A minibinder against a Mycolicibacterium glyoxalase

The starting design was a three-helix minibinder of 71 residues, with its second helix laid across the target, a glyoxalase from Mycolicibacterium. All structures and binding outcomes described here were computed, and none was measured.

Target sequence: MSVRIEQIRLVTYRWEAMQRWWSALLNVDFTPVGARTAIAEGPSLCVVLEHSPITMNASSEVAGIATITVSASSVVTASATVDRLSAVGSAPLRATDDLSGIRVWFRDPDGCDVAIRLPFYPAVSNPLNTEVDPLHILDLLRTATPPEDGSNTFERRPPWQPRIRPQR

Starting design: SGANAKFAEETAEKLNKAIEEGDKEKAREIKYDINFQLKYLKSSGKDTPDIRKAKAIYEELLELYKEVYGE

Folding the sequences together gives this model.
Amino acid sequence: MSVRIEQIRLVTYRWEAMQRWWSALLNVDFTPVGARTAIAEGPSLCVVLEHSPITMNASSEVAGIATITVSASSVVTASATVDRLSAVGSAPLRATDDLSGIRVWFRDPDGCDVAIRLPFYPAVSNPLNTEVDPLHILDLLRTATPPEDGSNTFERRPPWQPRIRPQR
Amino acid sequence: SGANAKFAEETAEKLNKAIEEGDKEKAREIKYDINFQLKYLKSSGKDTPDIRKAKAIYEELLELYKEVYGE
Repeated sequence: MSVRIEQIRLVTYRWEAMQRWWSALLNVDFTPVGARTAIAEGPSLCVVLEHSPITMNASSEVAGIATITVSASSVVTASATVDRLSAVGSAPLRATDDLSGIRVWFRDPDGCDVAIRLPFYPAVSNPLNTEVDPLHILDLLRTATPPEDGSNTFERRPPWQPRIRPQR
Repeated sequence: SGANAKFAEETAEKLNKAIEEGDKEKAREIKYDINFQLKYLKSSGKDTPDIRKAKAIYEELLELYKEVYGE
């Protein structure tokens, strides 16, 4: 049994830009819940934005959250999320492949680094923050989803079995 | 077996379940995941027994998908 993060509250003076960016990431519209407060209720995470004219940008030199990682459940979801972020002017900064998985990194309008983790196991045990070509990752996301074949020959099949199974 | 091969076997269980349930949309989503992972493993240049086994499993899963759905 464990706890999970259910809601985070972000304070920003870049009100409209932060709403657009986080809405693109989460694929959920913000709804006003107060004069300076809006909420985006995703299936796994709720983000509350609070508008404040005195808030400073994120900085690696100030104690606090350094990065946020969110998980994409599929290639389709990751590709769609990258496309939505591109539509609001956000391109990936870099990509990494390490013990934390394959991640594509973005920066929100306040300067916080946010990564999308792909639904895969890392190929090898790389040192933390080992960089890979983000353009290669993006190309793979784009080309993984070819148009659906119009032919469908469905039949019952036995469950897949490996040719050589690990011994117990 | 290593972690990559184990993850590929877990992916096989998910694909088998989607096929058994007749959920073609989910099966196609998993096929796209397999396509990405297989291409990434091939392009990485890494060649360990764990990675070779994972690639073989992914290739077998793509063959299964094609046999079931005619792609």

The binder's Tyr32, Phe36 and Tyr40 covered a largely hydrophobic target surface that included Val75, Val76, Phe120 and the helix carrying Leu140. Binder Phe7, on the first helix, lay against target Phe120 and Tyr121, while binder Arg28 formed a salt bridge with target Glu148. Each candidate was built on the best design so far, called the reference, and compared with it.

The Y32I/K39L candidate had a higher predicted affinity than the starting design and became the reference. On the second helix, Ile32 kept the tyrosine's contacts with target Val76, Ala144 and Thr145 and added Val75, though it gave up Pro146 and the backbone hydrogen bond there. Leu39 touched target Leu140, as the lysine had, and also Thr143. Both aliphatic side chains seemed suited to this nonpolar surface, but their contributions could not be separated.

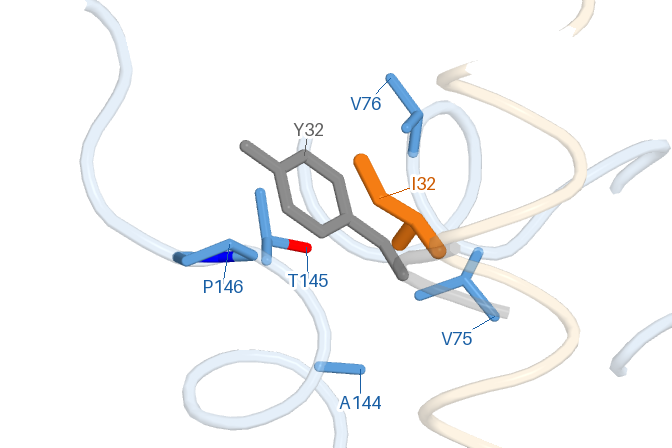
Y32I beside target Val75, Val76, Ala144, Thr145 and Pro146, with the old side chain gray, the new one orange and the target's residues blue. In every panel, a dashed line is a polar contact in that particular model; the text counts only contacts that most of the models share.

With E29D/Q37G, computed affinity rose above the reference, and both substitutions were kept. Shortening the acid at position 29 moved its contact from target Ser74 to Val76, while Gly37 only grazed the Phe120 that glutamine had rested on. Binder Tyr40 gained a hydrogen bond to the backbone of target Ala123. The smaller residues may have let the second helix settle differently.

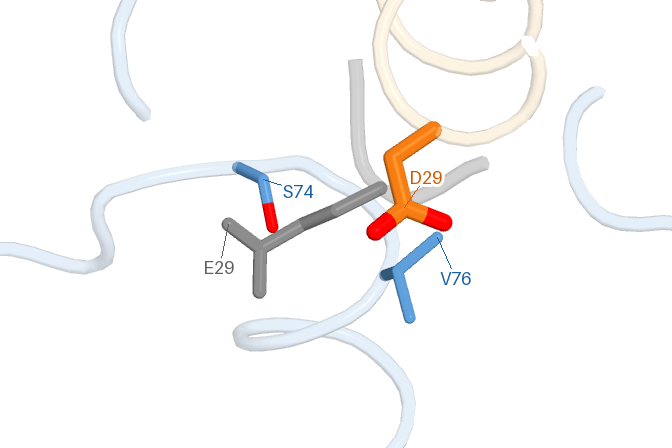
E29D with target Ser74 and Val76.

Adding N35G/K46V/E60Q enhanced predicted binding, and this candidate became the reference. In the loop after the second helix, Lys46 had by then only brushed target Ala123, whereas Val46 nestled against Ala123 and Val124, a reasonable match of small hydrophobic groups. Gly35 gave up most of the asparagine's contact with target Ala144, and position 60, on the third helix, made no steady contact either way. The pose also shifted, so the valine could not take sole credit.

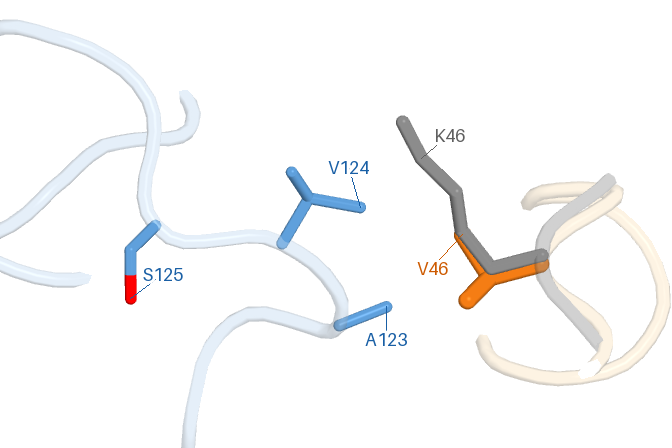
K46V with target Ala123, Val124 and Ser125.

The D33I/I51M candidate was predicted to bind far worse, and no reliable pose emerged. Binder Asp33 had touched target Ser74 and hydrogen-bonded to the backbone of Val75, a bond that an isoleucine side chain cannot make. That loss was a plausible cause, although the third helix's Ile51, which had rested on target Ala123, changed too.

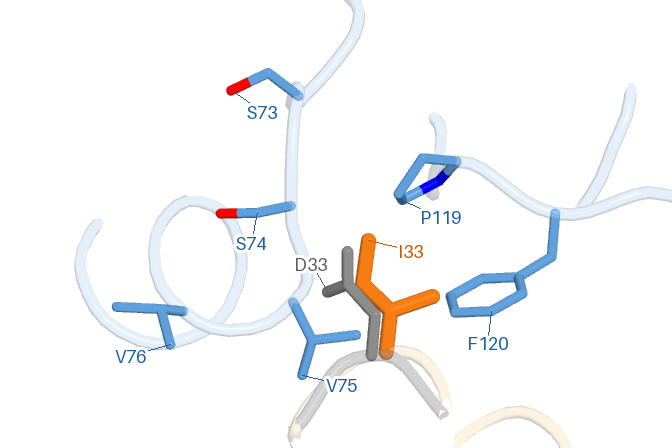
D33I laid onto the reference pose, with target Ser73 to Val76, Pro119 and Phe120.

The expected effect of F7M/D29M on affinity was strongly detrimental. Met7 still met target Phe120 and Tyr121, and Met29 leaned on Val76, which the aspartate now scarcely reached. However, binder Tyr40 lost its hydrogen bond to Ala123, and Val46 lost contact with the same residue. A flexible methionine may also have been a poor replacement for a ring among aromatic neighbors.

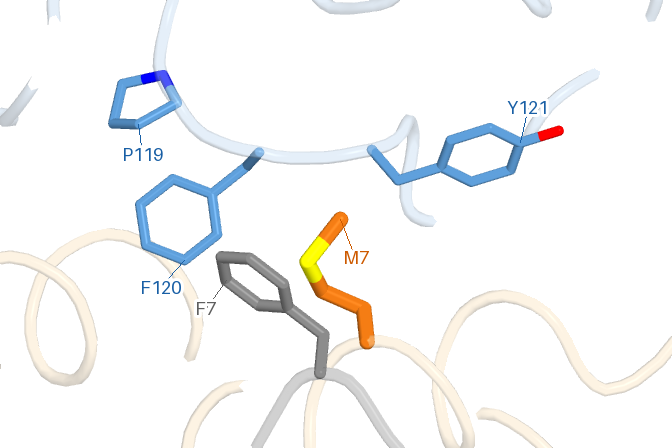
F7M with target Pro119, Phe120 and Tyr121.

For A3V/R28H, modelled affinity was far lower than that of the reference, and the binder could not be placed with confidence. Histidine is shorter than arginine and mostly uncharged, so it was unlikely to sustain the salt bridge to target Glu148. Valine also added bulk where the first helix's Ala3 had met target Tyr121, and either change could have been responsible.

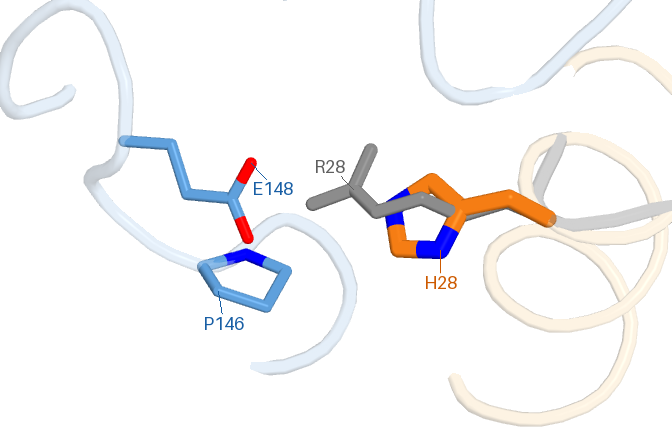
R28H laid onto the reference pose, with target Pro146 and Glu148.

With G37V/S44L, predicted affinity sank below the reference. Gly37 and Ser44, both on the second helix, had lightly touched target Phe120 and Ala123 respectively, and neither larger replacement found a steady partner. Binder Tyr40 lost Pro122 and its bond to Ala123, and binder Asn4 lost its bond to the Pro122 backbone. The extra bulk apparently disturbed the fit along this target loop.

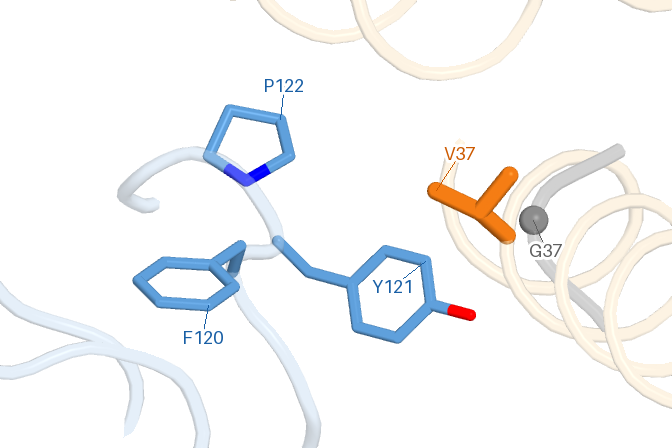
G37V with target Phe120, Tyr121 and Pro122.

Applying I32T/D33E greatly reduced computed binding. Thr32 retained most of the isoleucine's partners but lost target Pro146, which Ile32 reached in the reference, and it brought a hydroxyl into a nonpolar patch. Glu33 touched target Val75 without the aspartate's backbone hydrogen bond or its Ser74 contact. Charge alone did not preserve that bond, suggesting that side-chain length mattered.

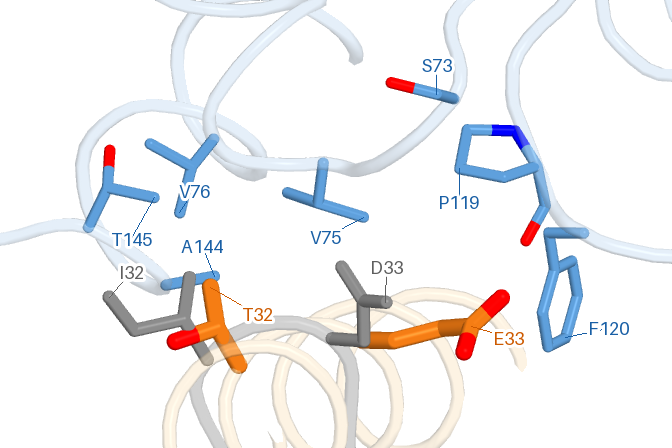
I32T/D33E with target Ser73, Val75, Val76, Pro119, Phe120, Ala144 and Thr145.

With F7Y/V46K in place, the binder was expected to bind less well. Tyr7 kept both aromatic partners and added a hydrogen bond to the backbone of target Pro119. The restored Lys46, however, left target Ala123 and Val124 and only skimmed Asn126. The pose shifted and Tyr40 lost its bond to Ala123, so the new bond may have been outweighed by these losses.

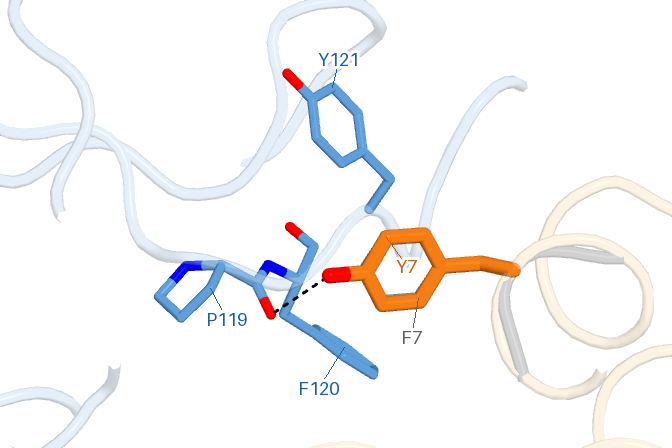
F7Y with target Pro119, Phe120 and Tyr121, the earlier binder laid onto the new pose.

The effect of D29E/G37L on predicted affinity was unfavorable. Glu29 returned to target Ser74, and Leu37 made fuller contact with Phe120 than glycine had. But the binder moved, losing the contacts of its Ala3 with Tyr121, Asn4 with Pro122 and Phe36 with Ala144. Filling the space at position 37 seemed to come at a cost elsewhere, though the glutamate may have contributed.

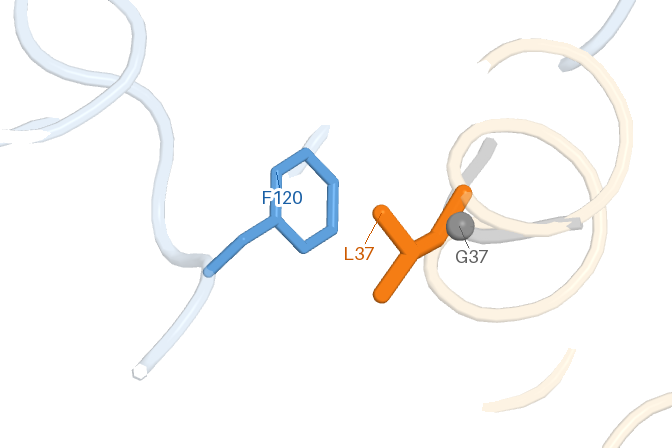
G37L with target Phe120, the earlier binder laid onto the new pose.

The R28I/D29N/L41I candidate showed a far lower modelled affinity. Isoleucine could not form Arg28's salt bridge with target Glu148, and positions 29 and 41 lost their faint contacts with Val76 and Ala123. In the shifted pose, Tyr40 also let go of Pro122 and Ala123. The missing salt bridge was the likeliest explanation, in line with the earlier histidine candidate.

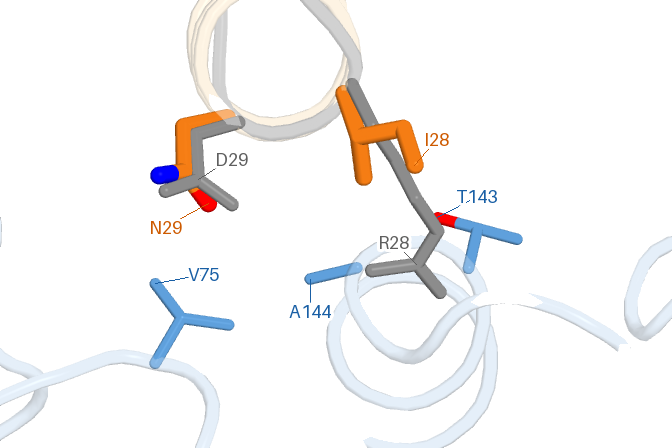
R28I/D29N with target Val75, Thr143 and Ala144, the earlier binder laid onto the new pose.

With A3Q/S44T, computed affinity stayed about level, and the reference was retained. Gln3 lay on target Tyr121 as alanine had, and Thr44 touched Ala123 more fully than serine. The pose shifted, but these peripheral positions seemed to accommodate the two polar side chains. Alanine was evidently not essential at position 3.

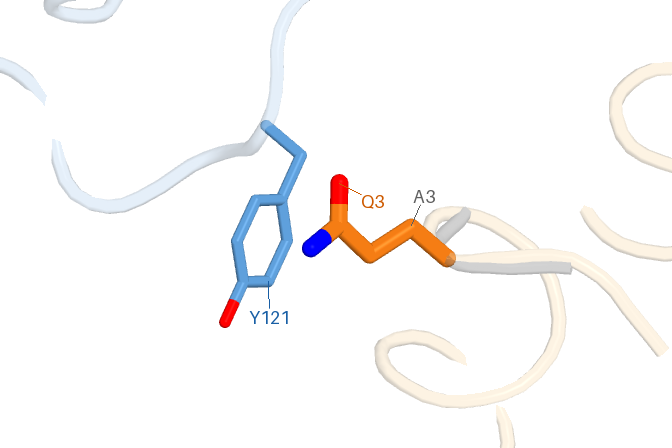
A3Q with target Tyr121, the earlier binder laid onto the new pose.

Once I32Y/F36D was applied, predicted binding dropped sharply and no dependable pose remained. Binder Phe36 had sat among target Val75, Leu118, Phe120, Leu140, Leu141 and Ala144, and aspartate would put a charge into that hydrophobic hollow. Since the starting design had accommodated Tyr32, the aspartate was the stronger suspect.

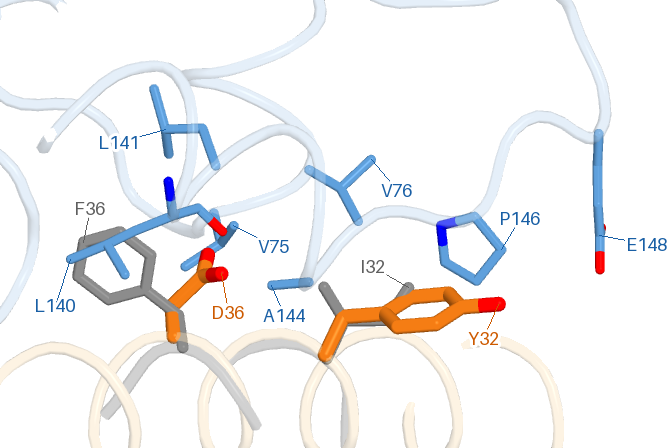
I32Y/F36D laid onto the reference pose, with target Val75, Val76, Leu140, Leu141, Ala144, Pro146 and Glu148.

The F7Y/S44D/V46Y candidate was predicted to bind worse. Tyr7 stayed on target Phe120 and Tyr121, this time without the bond to Pro119. Neither Asp44 nor Tyr46 held a steady contact where serine and valine had met Ala123, and the hydrogen bonds from binder Asn4 and Tyr40 to that loop disappeared. A charge and a large ring may both have fitted poorly there.

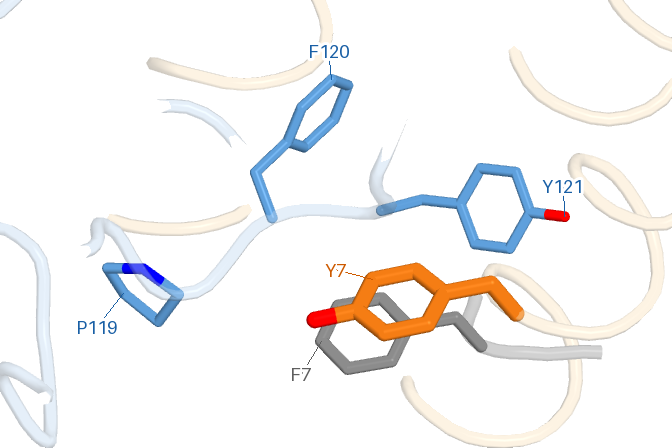
F7Y with target Pro119, Phe120 and Tyr121.

The computed effect of G35E/V46R on affinity was detrimental. Glu35 had only the same marginal contact with target Ala144 as glycine. Arg46 behaved like the lysine, leaving Ala123 and Val124 to hover near Asn126, while binder Asn4 and Tyr40 lost their hold on Pro122. This again suggested a preference for a compact nonpolar residue at position 46.

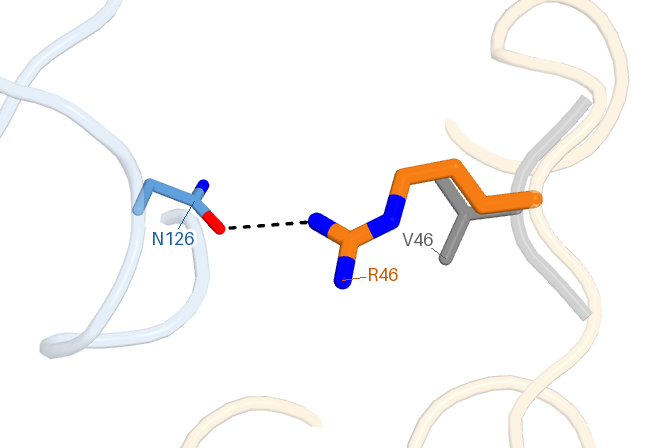
V46R with target Asn126, the earlier binder laid onto the new pose.

For F7L/D29L, predicted affinity was far lower, and the modelled placement was uncertain. Leucine removed the ring that had lain against target Phe120 and Tyr121, and replaced the acid near Val76 with a hydrophobic group. The result echoed the double methionine candidate, but both changed the same two positions, leaving it unclear which mattered more.

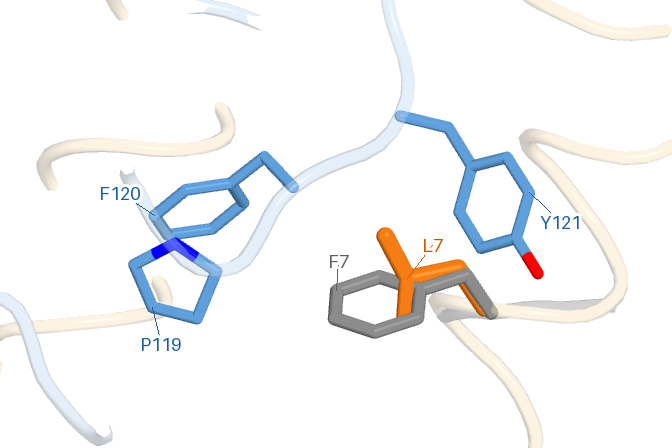
F7L laid onto the reference pose, with target Pro119, Phe120 and Tyr121.

The best design overall was therefore the one from the third candidate, carrying E29D/Y32I/N35G/Q37G/K39L/K46V/E60Q. It had a confidently modelled interface and was predicted to bind far better than the starting design.

Final design: SGANAKFAEETAEKLNKAIEEGDKEKARDIKIDIGFGLLYLKSSGVDTPDIRKAKAIYEQLLELYKEVYGE

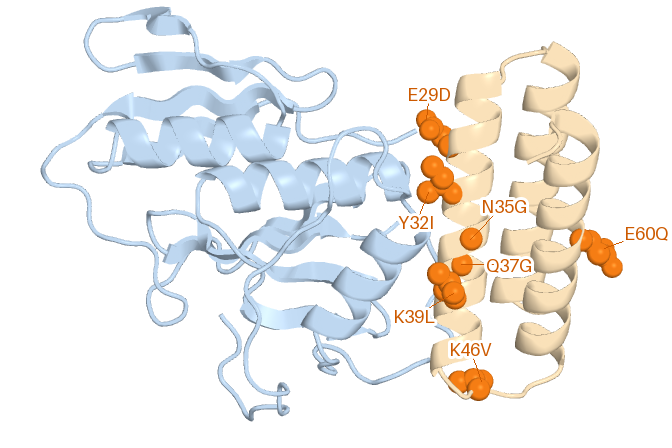
The whole final complex, with the target pale blue, the binder pale orange and the side chains that differ from the start shown as orange spheres.

Although no substitution was tested alone, the predictions favored a hydrophobic center on the binder: Phe36 in the target's hollow, Ile32 against Val75 and Val76, and Leu39 beside Thr143. Around it they favored an aromatic ring at position 7 for target Phe120 and Tyr121, Arg28 for target Glu148, and a short acid at 33 for the Val75 backbone. Binder Tyr40, never substituted, hydrogen-bonded to target Asp97 and the Ala123 backbone, and the latter bond was often missing in candidates predicted to be weaker. Binder Asn4 and Ser43, also unvaried, bonded to target Pro122 and His136.

The models also preferred glycine at binder position 37, aspartate at 29 and valine at 46, against target Ala123 and Val124. They argued against polar or charged groups in the hydrophobic center, losing the Arg28 salt bridge, lengthening or removing Asp33, adding bulk at 37, and placing long charged or large aromatic side chains at 46.